# Side-chain changes in a minibinder for a MafI immunity protein

The target is a MafI family immunity protein from Pseudomonadota: MFANRIREFGKAFEGRLEPFLLEGALDYINFNEEPLAFEILCEHICEYDVQLSQTEYDEAIALAKHMGLDVLDVPYKHLTSLIV

The starting binder has 91 residues: SIELERLSKMRAQIVERFLKIVGNRWTDKAEMRRAVNALLEEVDELIEESQEQIEIEEGKGGKNPELLQNFQIIHGMANNIRRDLQSMLAQ

The two are predicted to dock like this:
């Protein structure tokens, strides 16, 4: 179960991502779609060019790996370009 | 149950297609709308069928609460996907 980690990761983007995008992505957790919620959140981060700290990037990659998502694929492969 | 297995497969296929749609950098709005509408047909079918199973399980007086919950989860996620697809059409 990654629900708490995904929600804590998403909390960092309050004020940096429109609330309806952030809450809309996180809402999928309520339906046992944790990987879907996380991937949609990362799609929004990439689409809106949200800058990431190294710590935020590292957590995103760790979450993707723990959920069995392919970190060499979209959207995760694009997150490196957002690190500041 | 056979019905939960079938709807779970529909759910998985819909999720896979949904992620491809949201991850695509669409340059042709008409093509995007066709893809979104095609998926909406499958999403609407999943909503209708999961609702039907919810009503069946509720009619049994909640004797299979775990099964009822699984259908409710499928129904809820499908409605969320419909919301997001419809939002794409409104843009």
């Amino acid at each position: 179960m990654f629900a708490n980690r995904i929600r804590e990761f998403g909390k960092a983007f309050e004020g940096r991502l429109e609330p309806f995008l952030l809450e809309g992505a996180l809402d999928y957790i309520n339906f046992n779609e944790e990987p879907l919620a996380f991937e949609i959140l990362c799609e929004h981060i990439c689409e809106y060019d949200v800058q990431l700290s190294q710590t935020e990037y590292d957590e995103a990659i760790a979450l993707a790996k723990h959920m069995g998502l392919d970190v060499l694929d979209v959207p995760y492969k694009h997150l490196t370009s957002l690190i500041v | 149950s056979i019905e939960l297995e079938r709807l779970s497969k529909m759910r998985a296929q819909i999720v896979e297609r949904f992620l491809k749609i949201v991850g695509n950098r669409w340059t042709d709005k008409a093509e995007m709308r066709r893809a979104v509408n095609a998926l909406l047909e499958e999403v609407d079918e999943l909503i209708e069928e999961s609702q039907e199973q919810i009503e069946i399980e509720e009619g049994k007086g909640g004797k299979n609460p775990e099964l009822l919950q699984n259908f409710q989860i499928i129904h809820g996620m499908a409605n969320n996907i419909r919301r997001d697809l419809q939002s794409m059409l409104a843009q």

The site is mostly helical. The target's Tyr28, Phe31, Leu36 and Ile40 offer aromatic and aliphatic surface among its acidic Asp27, Glu33, Glu39 and Glu43, and the binder meets them with helices 1 and 3. All structures and binding effects here are computed, and none has been tested by experiment. Each design is made from, and compared with, the best so far, which we call the current lead.

## G76F

Binder Gly76, in helix 3, only grazes target Phe31. After G76F, does the binder hold the target more or less avidly?

Far less avidly, the prediction says. No reliable bound arrangement emerges, perhaps because a ring cannot fit where the helix passes Phe31.

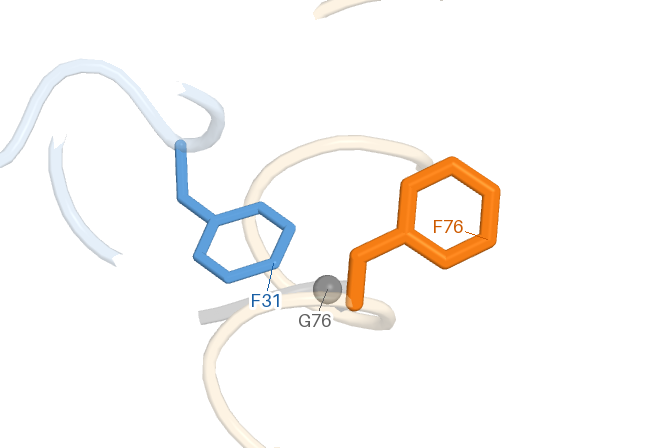
G76F beside target Phe31, with the old residue gray, the new one orange and the target blue. Each close-up shows one of several predicted models, with close polar atoms joined by dashes; the description keeps to bonds found in a majority of the models.

## N64D+N80V

Binder Asn64 lies in a loop without lasting target contact. Asn80, in helix 3, hydrogen-bonds to target Asp27 and Tyr28 and rests against Tyr28 and Phe31. Does binding get worse or better with N64D+N80V?

Better, by prediction, and this becomes the current lead. Val80 keeps both rings without the hydrogen bonds, and binder Val22 gains target Glu43. Asp64 stays out of contact, so valine's fit to the aromatic surface is plausibly responsible, though neither change is isolated.

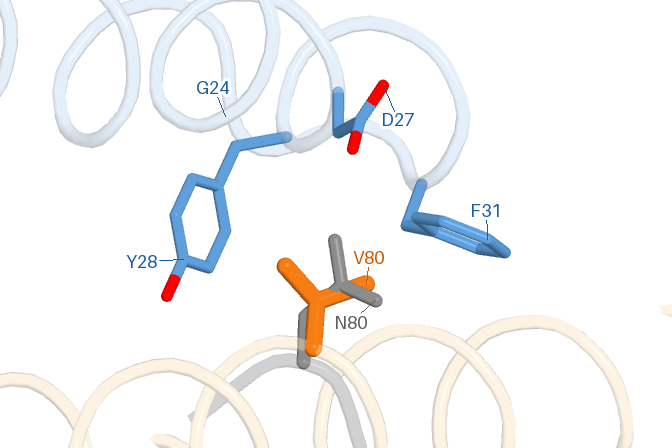
N80V with target Asp27, Tyr28 and Phe31.

## F18L+L19P

In binder helix 1, Phe18 touches target Tyr28, Leu36 and Ile40, while Leu19 touches Leu36 and Glu39. Does F18L+L19P bind more tightly than the current lead?

No; predicted binding is far weaker. Both positions keep their partners, but other contacts go, including binder Arg25's salt bridge to target Glu43. Proline may distort the helix.

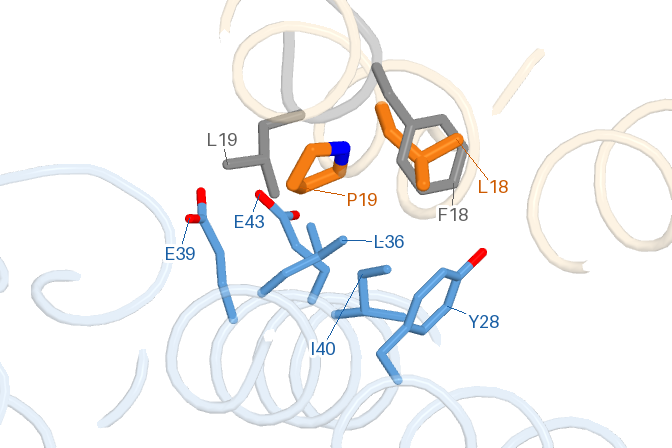
F18L+L19P with target Tyr28, Leu36, Glu39 and Ile40.

## I73T+M77V

In binder helix 3, Ile73 meets target Phe31 and Asn32, and Met77 meets Phe31 and Glu33. Is I73T+M77V a better binder than the current lead?

No, it is modeled as a poorer one. Thr73 loses Asn32, while Val77 adds target Tyr28. Two beta-branched residues of modest helix propensity may support this stretch less well.

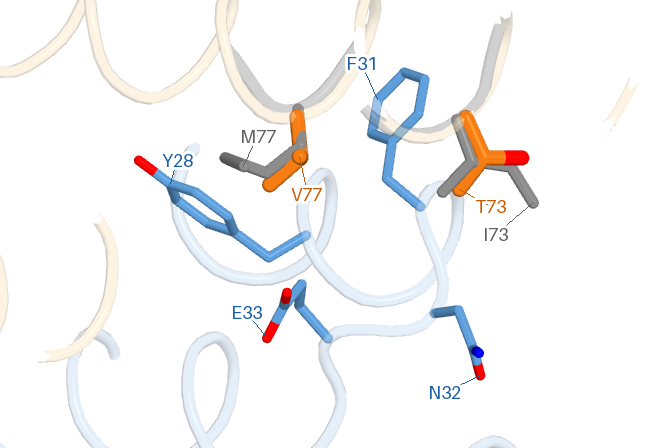
I73T+M77V with target Tyr28, Phe31, Asn32 and Glu33.

## I73D+S87M

Binder Ile73 lies against target Phe31 and Asn32, and Ser87, farther along helix 3, against target Phe20. After I73D+S87M, is binding more or less avid?

More avid, the model suggests, and both changes carry forward. Asp73 keeps only Phe31, Met87 keeps Phe20, and binder Met77 shifts from target Phe31 to Tyr28. Methionine may cover Phe20 better than serine does, but either change could supply the gain.

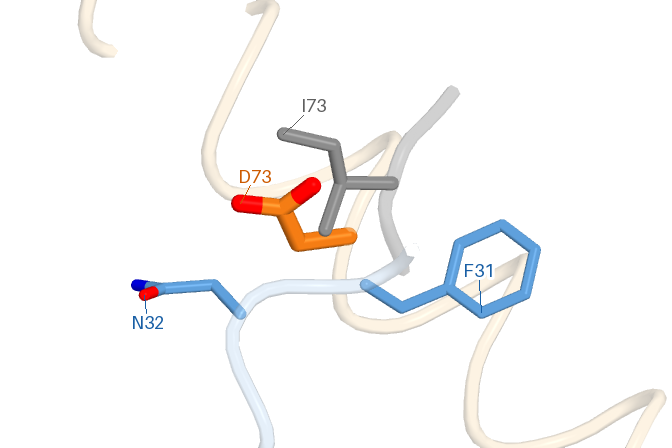
I73D with target Phe31 and Asn32.

## M77L+R83K

Binder Met77 now touches target Tyr28 and Glu33. Arg83, also in helix 3, hydrogen-bonds to the backbone of target Gly24 and forms a salt bridge with Asp27. Does M77L+R83K make binding worse or better?

Much worse, as computed. Leu77 adds target Phe31, but Lys83 holds neither partner. Lysine probably lacks the reach and branched hydrogen-bonding head needed here, though leucine may share the blame.

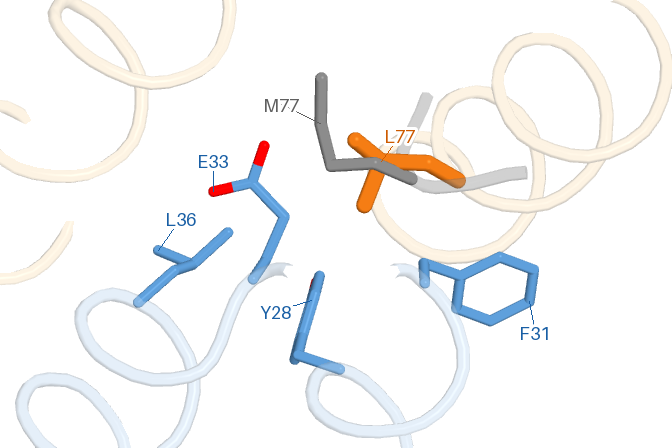
M77L with target Tyr28, Phe31 and Glu33.

## M77D

Consider binder Met77 alone, against target Tyr28 and Glu33. Does M77D bind more tightly?

No; binding is predicted to be far weaker, with no trustworthy complex. A short carboxylate would likely sacrifice packing and repel Glu33.

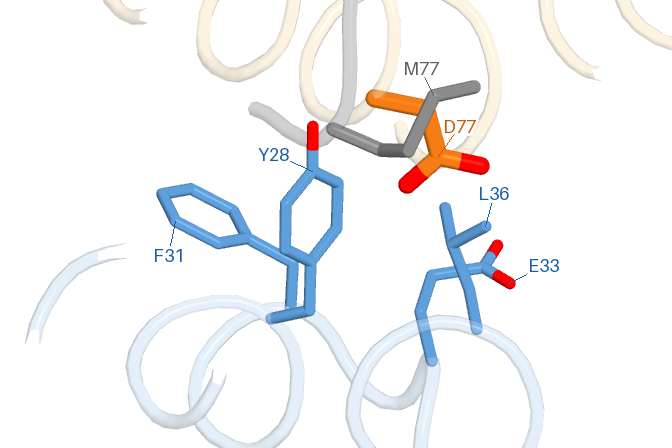
M77D with target Tyr28, Phe31 and Glu33.

## L19R

Binder Leu19 rests on target Leu36, Glu39 and Ile40. Is the L19R version a better binder?

No, the prediction puts them on par, and leucine stays. Arg19 retains Leu36, forms a salt bridge with Glu39 and loses Ile40. The charge pair may simply offset the lost packing.

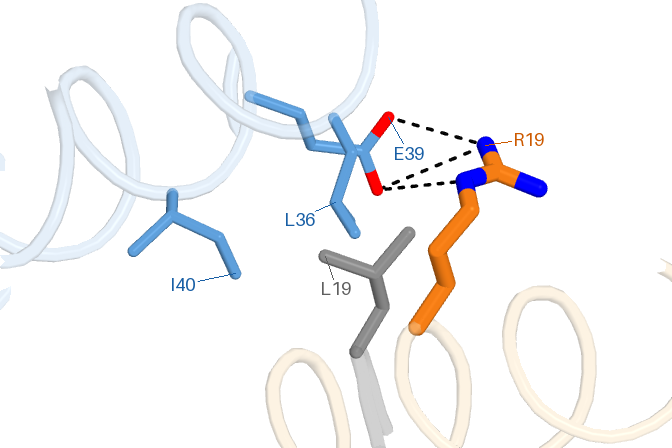
L19R with target Leu36, Glu39 and Ile40.

## V22N+R83N

Binder Val22, in helix 1, contacts target Ile40 and Glu43, while Arg83 holds target Gly24 and Asp27. After V22N+R83N, is the target bound more or less avidly?

Far less avidly, in the model. Asn22 hardly reaches its neighbors, and Asn83 has no stable contact. Asparagine seems too polar for the first position and too short for the second.

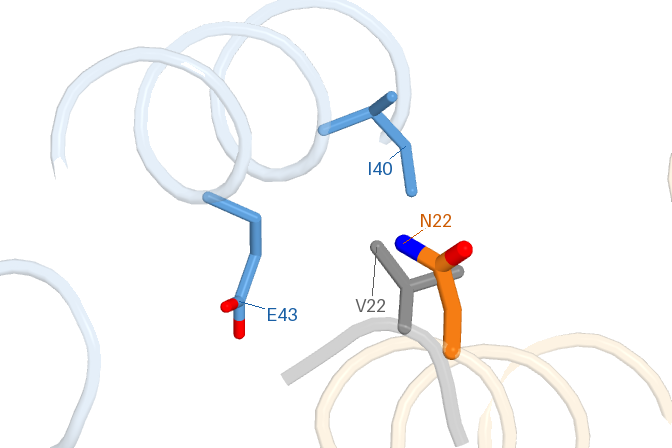
V22N with target Ile40 and Glu43.

## D84S+M87Q

In binder helix 3, Asp84 hydrogen-bonds to target Tyr28, and Met87 leans on target Phe20. Does binding get worse or better with D84S+M87Q?

Worse, by prediction. Ser84 only brushes Tyr28, Gln87 stays on Phe20, and binder Arg83 loses its bond to target Gly24. Missing hydrogen bonds and a more polar partner for Phe20 could both contribute.

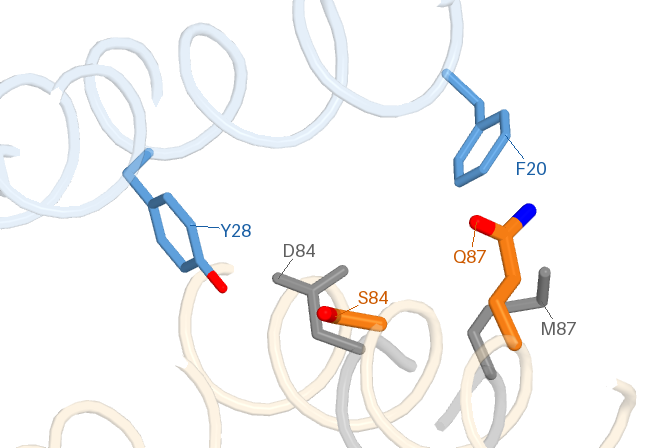
D84S+M87Q with target Phe20 and Tyr28.

## F18R+L19F

Binder Phe18 sits against target Tyr28 and Ile40, and Leu19 against Leu36, Glu39 and Ile40. Does F18R+L19F bind more tightly?

No; computed binding is much weaker. Arg18 trades Tyr28 for a salt bridge to target Glu43, which Phe19 also touches, and binder Val22 loses Ile40. The new charge pair apparently cannot repay the disturbed hydrophobic packing.

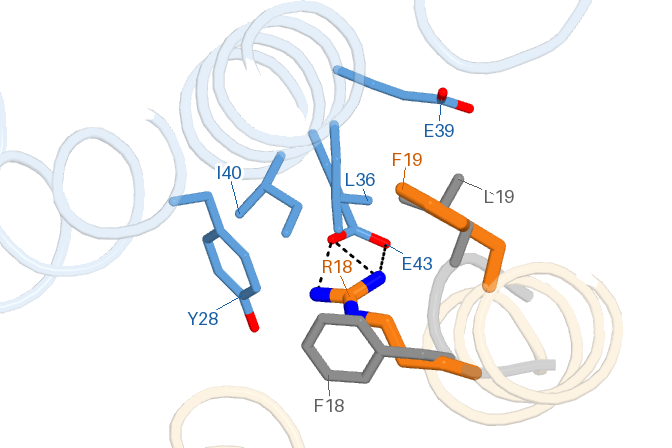
F18R+L19F with target Tyr28, Leu36, Ile40 and Glu43.

## G76S+R83K

Binder Gly76 skims target Phe31, and Arg83 engages target Gly24 and Asp27. Is G76S+R83K a better binder than the current lead?

No, it is predicted to be far poorer, and its placement on the target is uncertain. Even serine may crowd Phe31, but R83K could account for the loss itself.

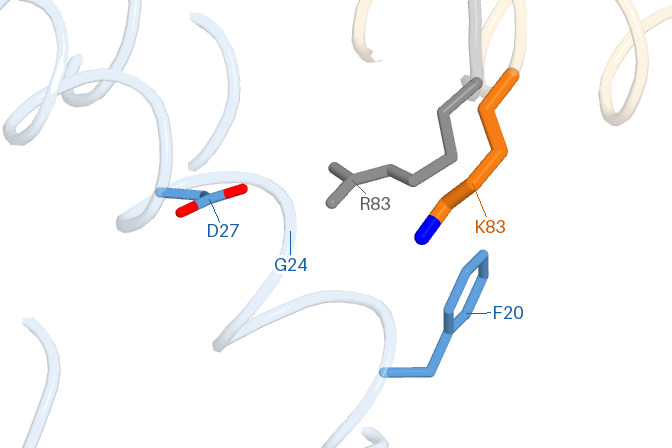
R83K with target Phe20, Gly24 and Asp27.

## F18L+R83K

Binder Phe18 spans target Tyr28 and Ile40, while Arg83 links target Gly24 and Asp27. After F18L+R83K, is binding more or less avid?

Much less avid, as modeled. Leu18 scarcely reaches either partner, and Lys83 keeps the Asp27 salt bridge but not the Gly24 bond. Preserving hydrophobicity and charge seems insufficient when shape changes.

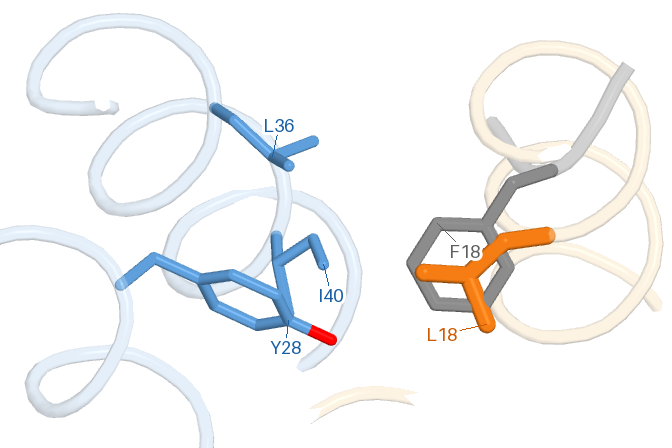
F18L with target Tyr28, Leu36 and Ile40.

## L19Y

Return to binder Leu19, among target Leu36, Glu39 and Ile40. Does binding get worse or better with L19Y?

Far worse, the prediction says. Tyr19 keeps Glu39 and hydrogen-bonds to the backbone of target Val74, but leaves Leu36 and Ile40. The tolerated arginine keeps Leu36, which suggests that this packing is worth more than the new bond.

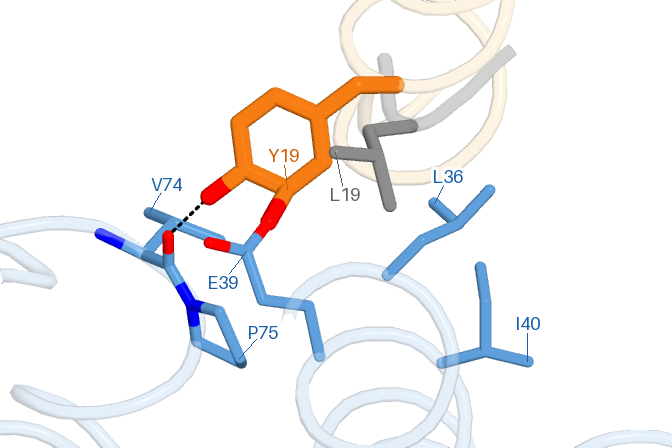
L19Y with target Leu36, Glu39, Ile40 and Val74.

## M77Y

Binder Met77 lies alongside target Tyr28 and Glu33. Does the M77Y variant bind more tightly?

No; expected binding is far weaker. There is no dependable complex to inspect, but a rigid ring may not fit where flexible methionine does.

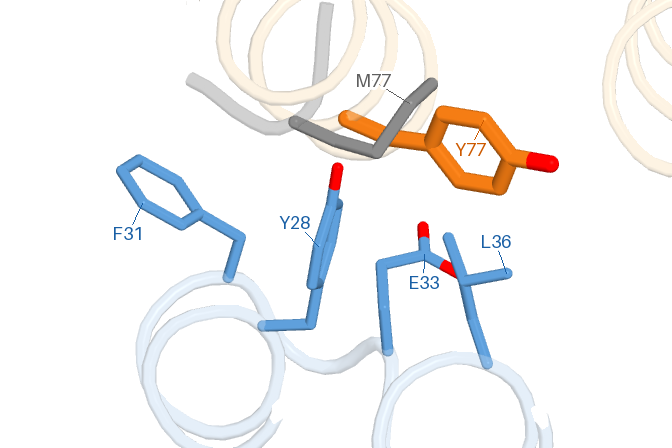
M77Y with target Tyr28, Phe31 and Glu33.

## V15R

Binder Val15, in helix 1, touches target Leu36. Is the V15R version a better binder?

Yes, it is predicted to be, and it becomes the current lead. Arg15 keeps Leu36 and adds a salt bridge to target Glu33, while binder Arg11 gains hydrogen bonds to the backbone of target Phe31 and Asn32. Binder Met77 loses target Tyr28. Arginine's stem probably replaces valine's packing while its tip reaches the acid.

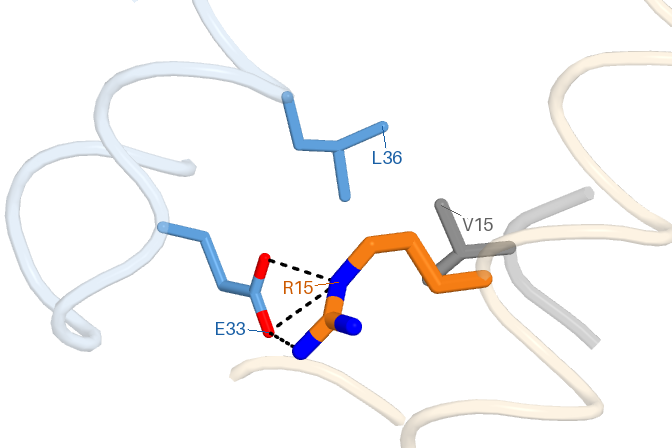
V15R with target Glu33 and Leu36.

## V22R+D73Y

Binder Val22 meets target Ile40 and Glu43, and Asp73 meets target Phe31. After V22R+D73Y, is the target held more or less avidly?

Less avidly, by computation. Arg22 keeps Ile40 and forms a salt bridge with Glu43, and Tyr73 adds target Asn32. These gains do not explain the decline, though binder Phe18's loss of target Tyr28 might.

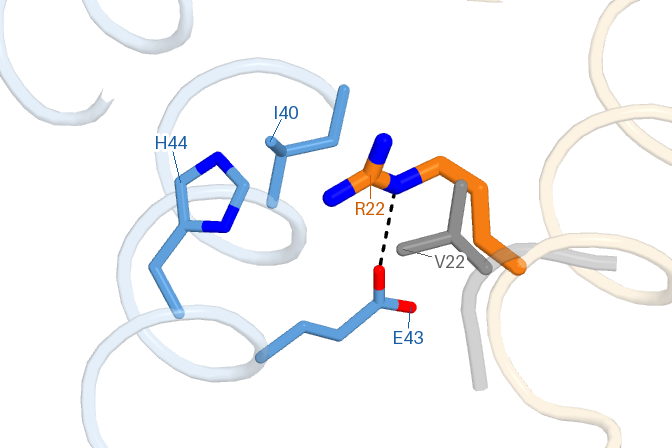
V22R with target Ile40, Glu43 and His44.

## G76D+V80M

Binder Gly76 lightly contacts target Phe31, and Val80 covers target Asp27, Tyr28 and Phe31. Is binding worse or better with G76D+V80M?

Much worse, in the prediction. Asp76 presses against Phe31, and Met80 adds a backbone hydrogen bond with Tyr28. Binder Arg15 and Arg25 gain contacts, but Arg11 loses its bonds to target Phe31 and Asn32. The added bulk may shift how the binder sits.

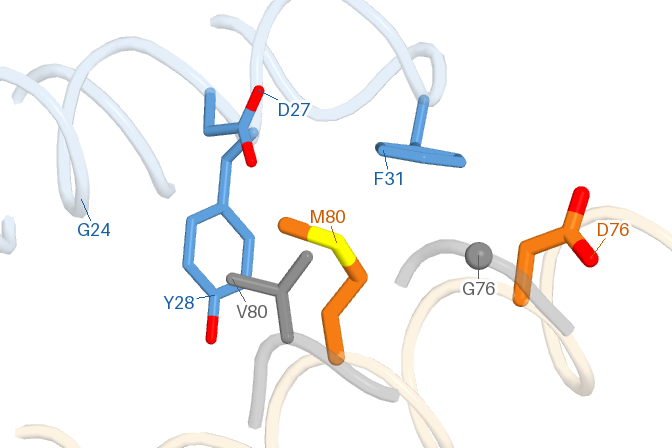
G76D+V80M with target Asp27, Tyr28 and Phe31.

## R25A

Binder Arg25, in a loop, forms a salt bridge with target Glu43. Does R25A bind more tightly than the current lead?

No, modeled binding is essentially unchanged, and arginine stays. Ala25 makes no lasting contact, so the bridge probably contributes little, as is common for charge pairs exposed to water.

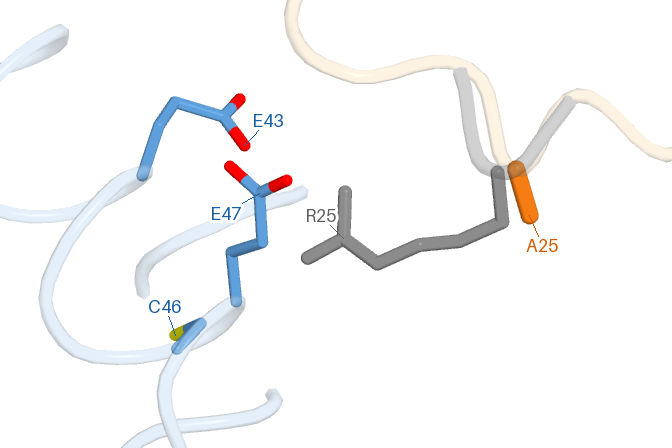
R25A with target Glu43, Cys46 and Glu47.

## V15R+N64D+I73D+N80V+S87M

The best design overall carries these five changes: SIELERLSKMRAQIRERFLKIVGNRWTDKAEMRRAVNALLEEVDELIEESQEQIEIEEGKGGKDPELLQNFQDIHGMANVIRRDLQMMLAQ

It is predicted to bind far better than the start, and its interface is modeled with confidence.

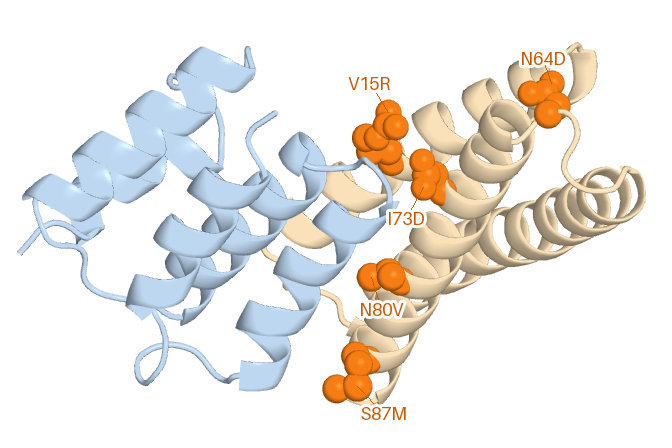
The final complex, with the target pale blue, the binder pale orange and side chains that differ from the start as orange spheres.

So what does this target want? On binder helix 1, the predictions favor phenylalanine at 18 against target Tyr28, Leu36 and Ile40, leucine or arginine at 19 to retain Leu36, and valine at 22. Arginines at 11 and 15 engage target Glu33, whereas the salt bridge from binder position 25 appears dispensable.

On helix 3, they favor glycine at 76, flexible methionine at 77 and compact valine at 80, around target Tyr28 and Phe31. Farther along, they favor arginine at 83 for target Gly24 and Asp27, aspartate at 84 for Tyr28, and methionine at 87 for Phe20. The preferences at 18, 22, 80, 83, 84 and 87 rest on paired changes and are less certain, and position 11 is never varied.

The predictions argue against bulk at 76, aspartate or tyrosine at 77, proline or aromatic rings at 19, and shorter side chains at 83. They favor a new polar contact only where the main hydrophobic packing survives.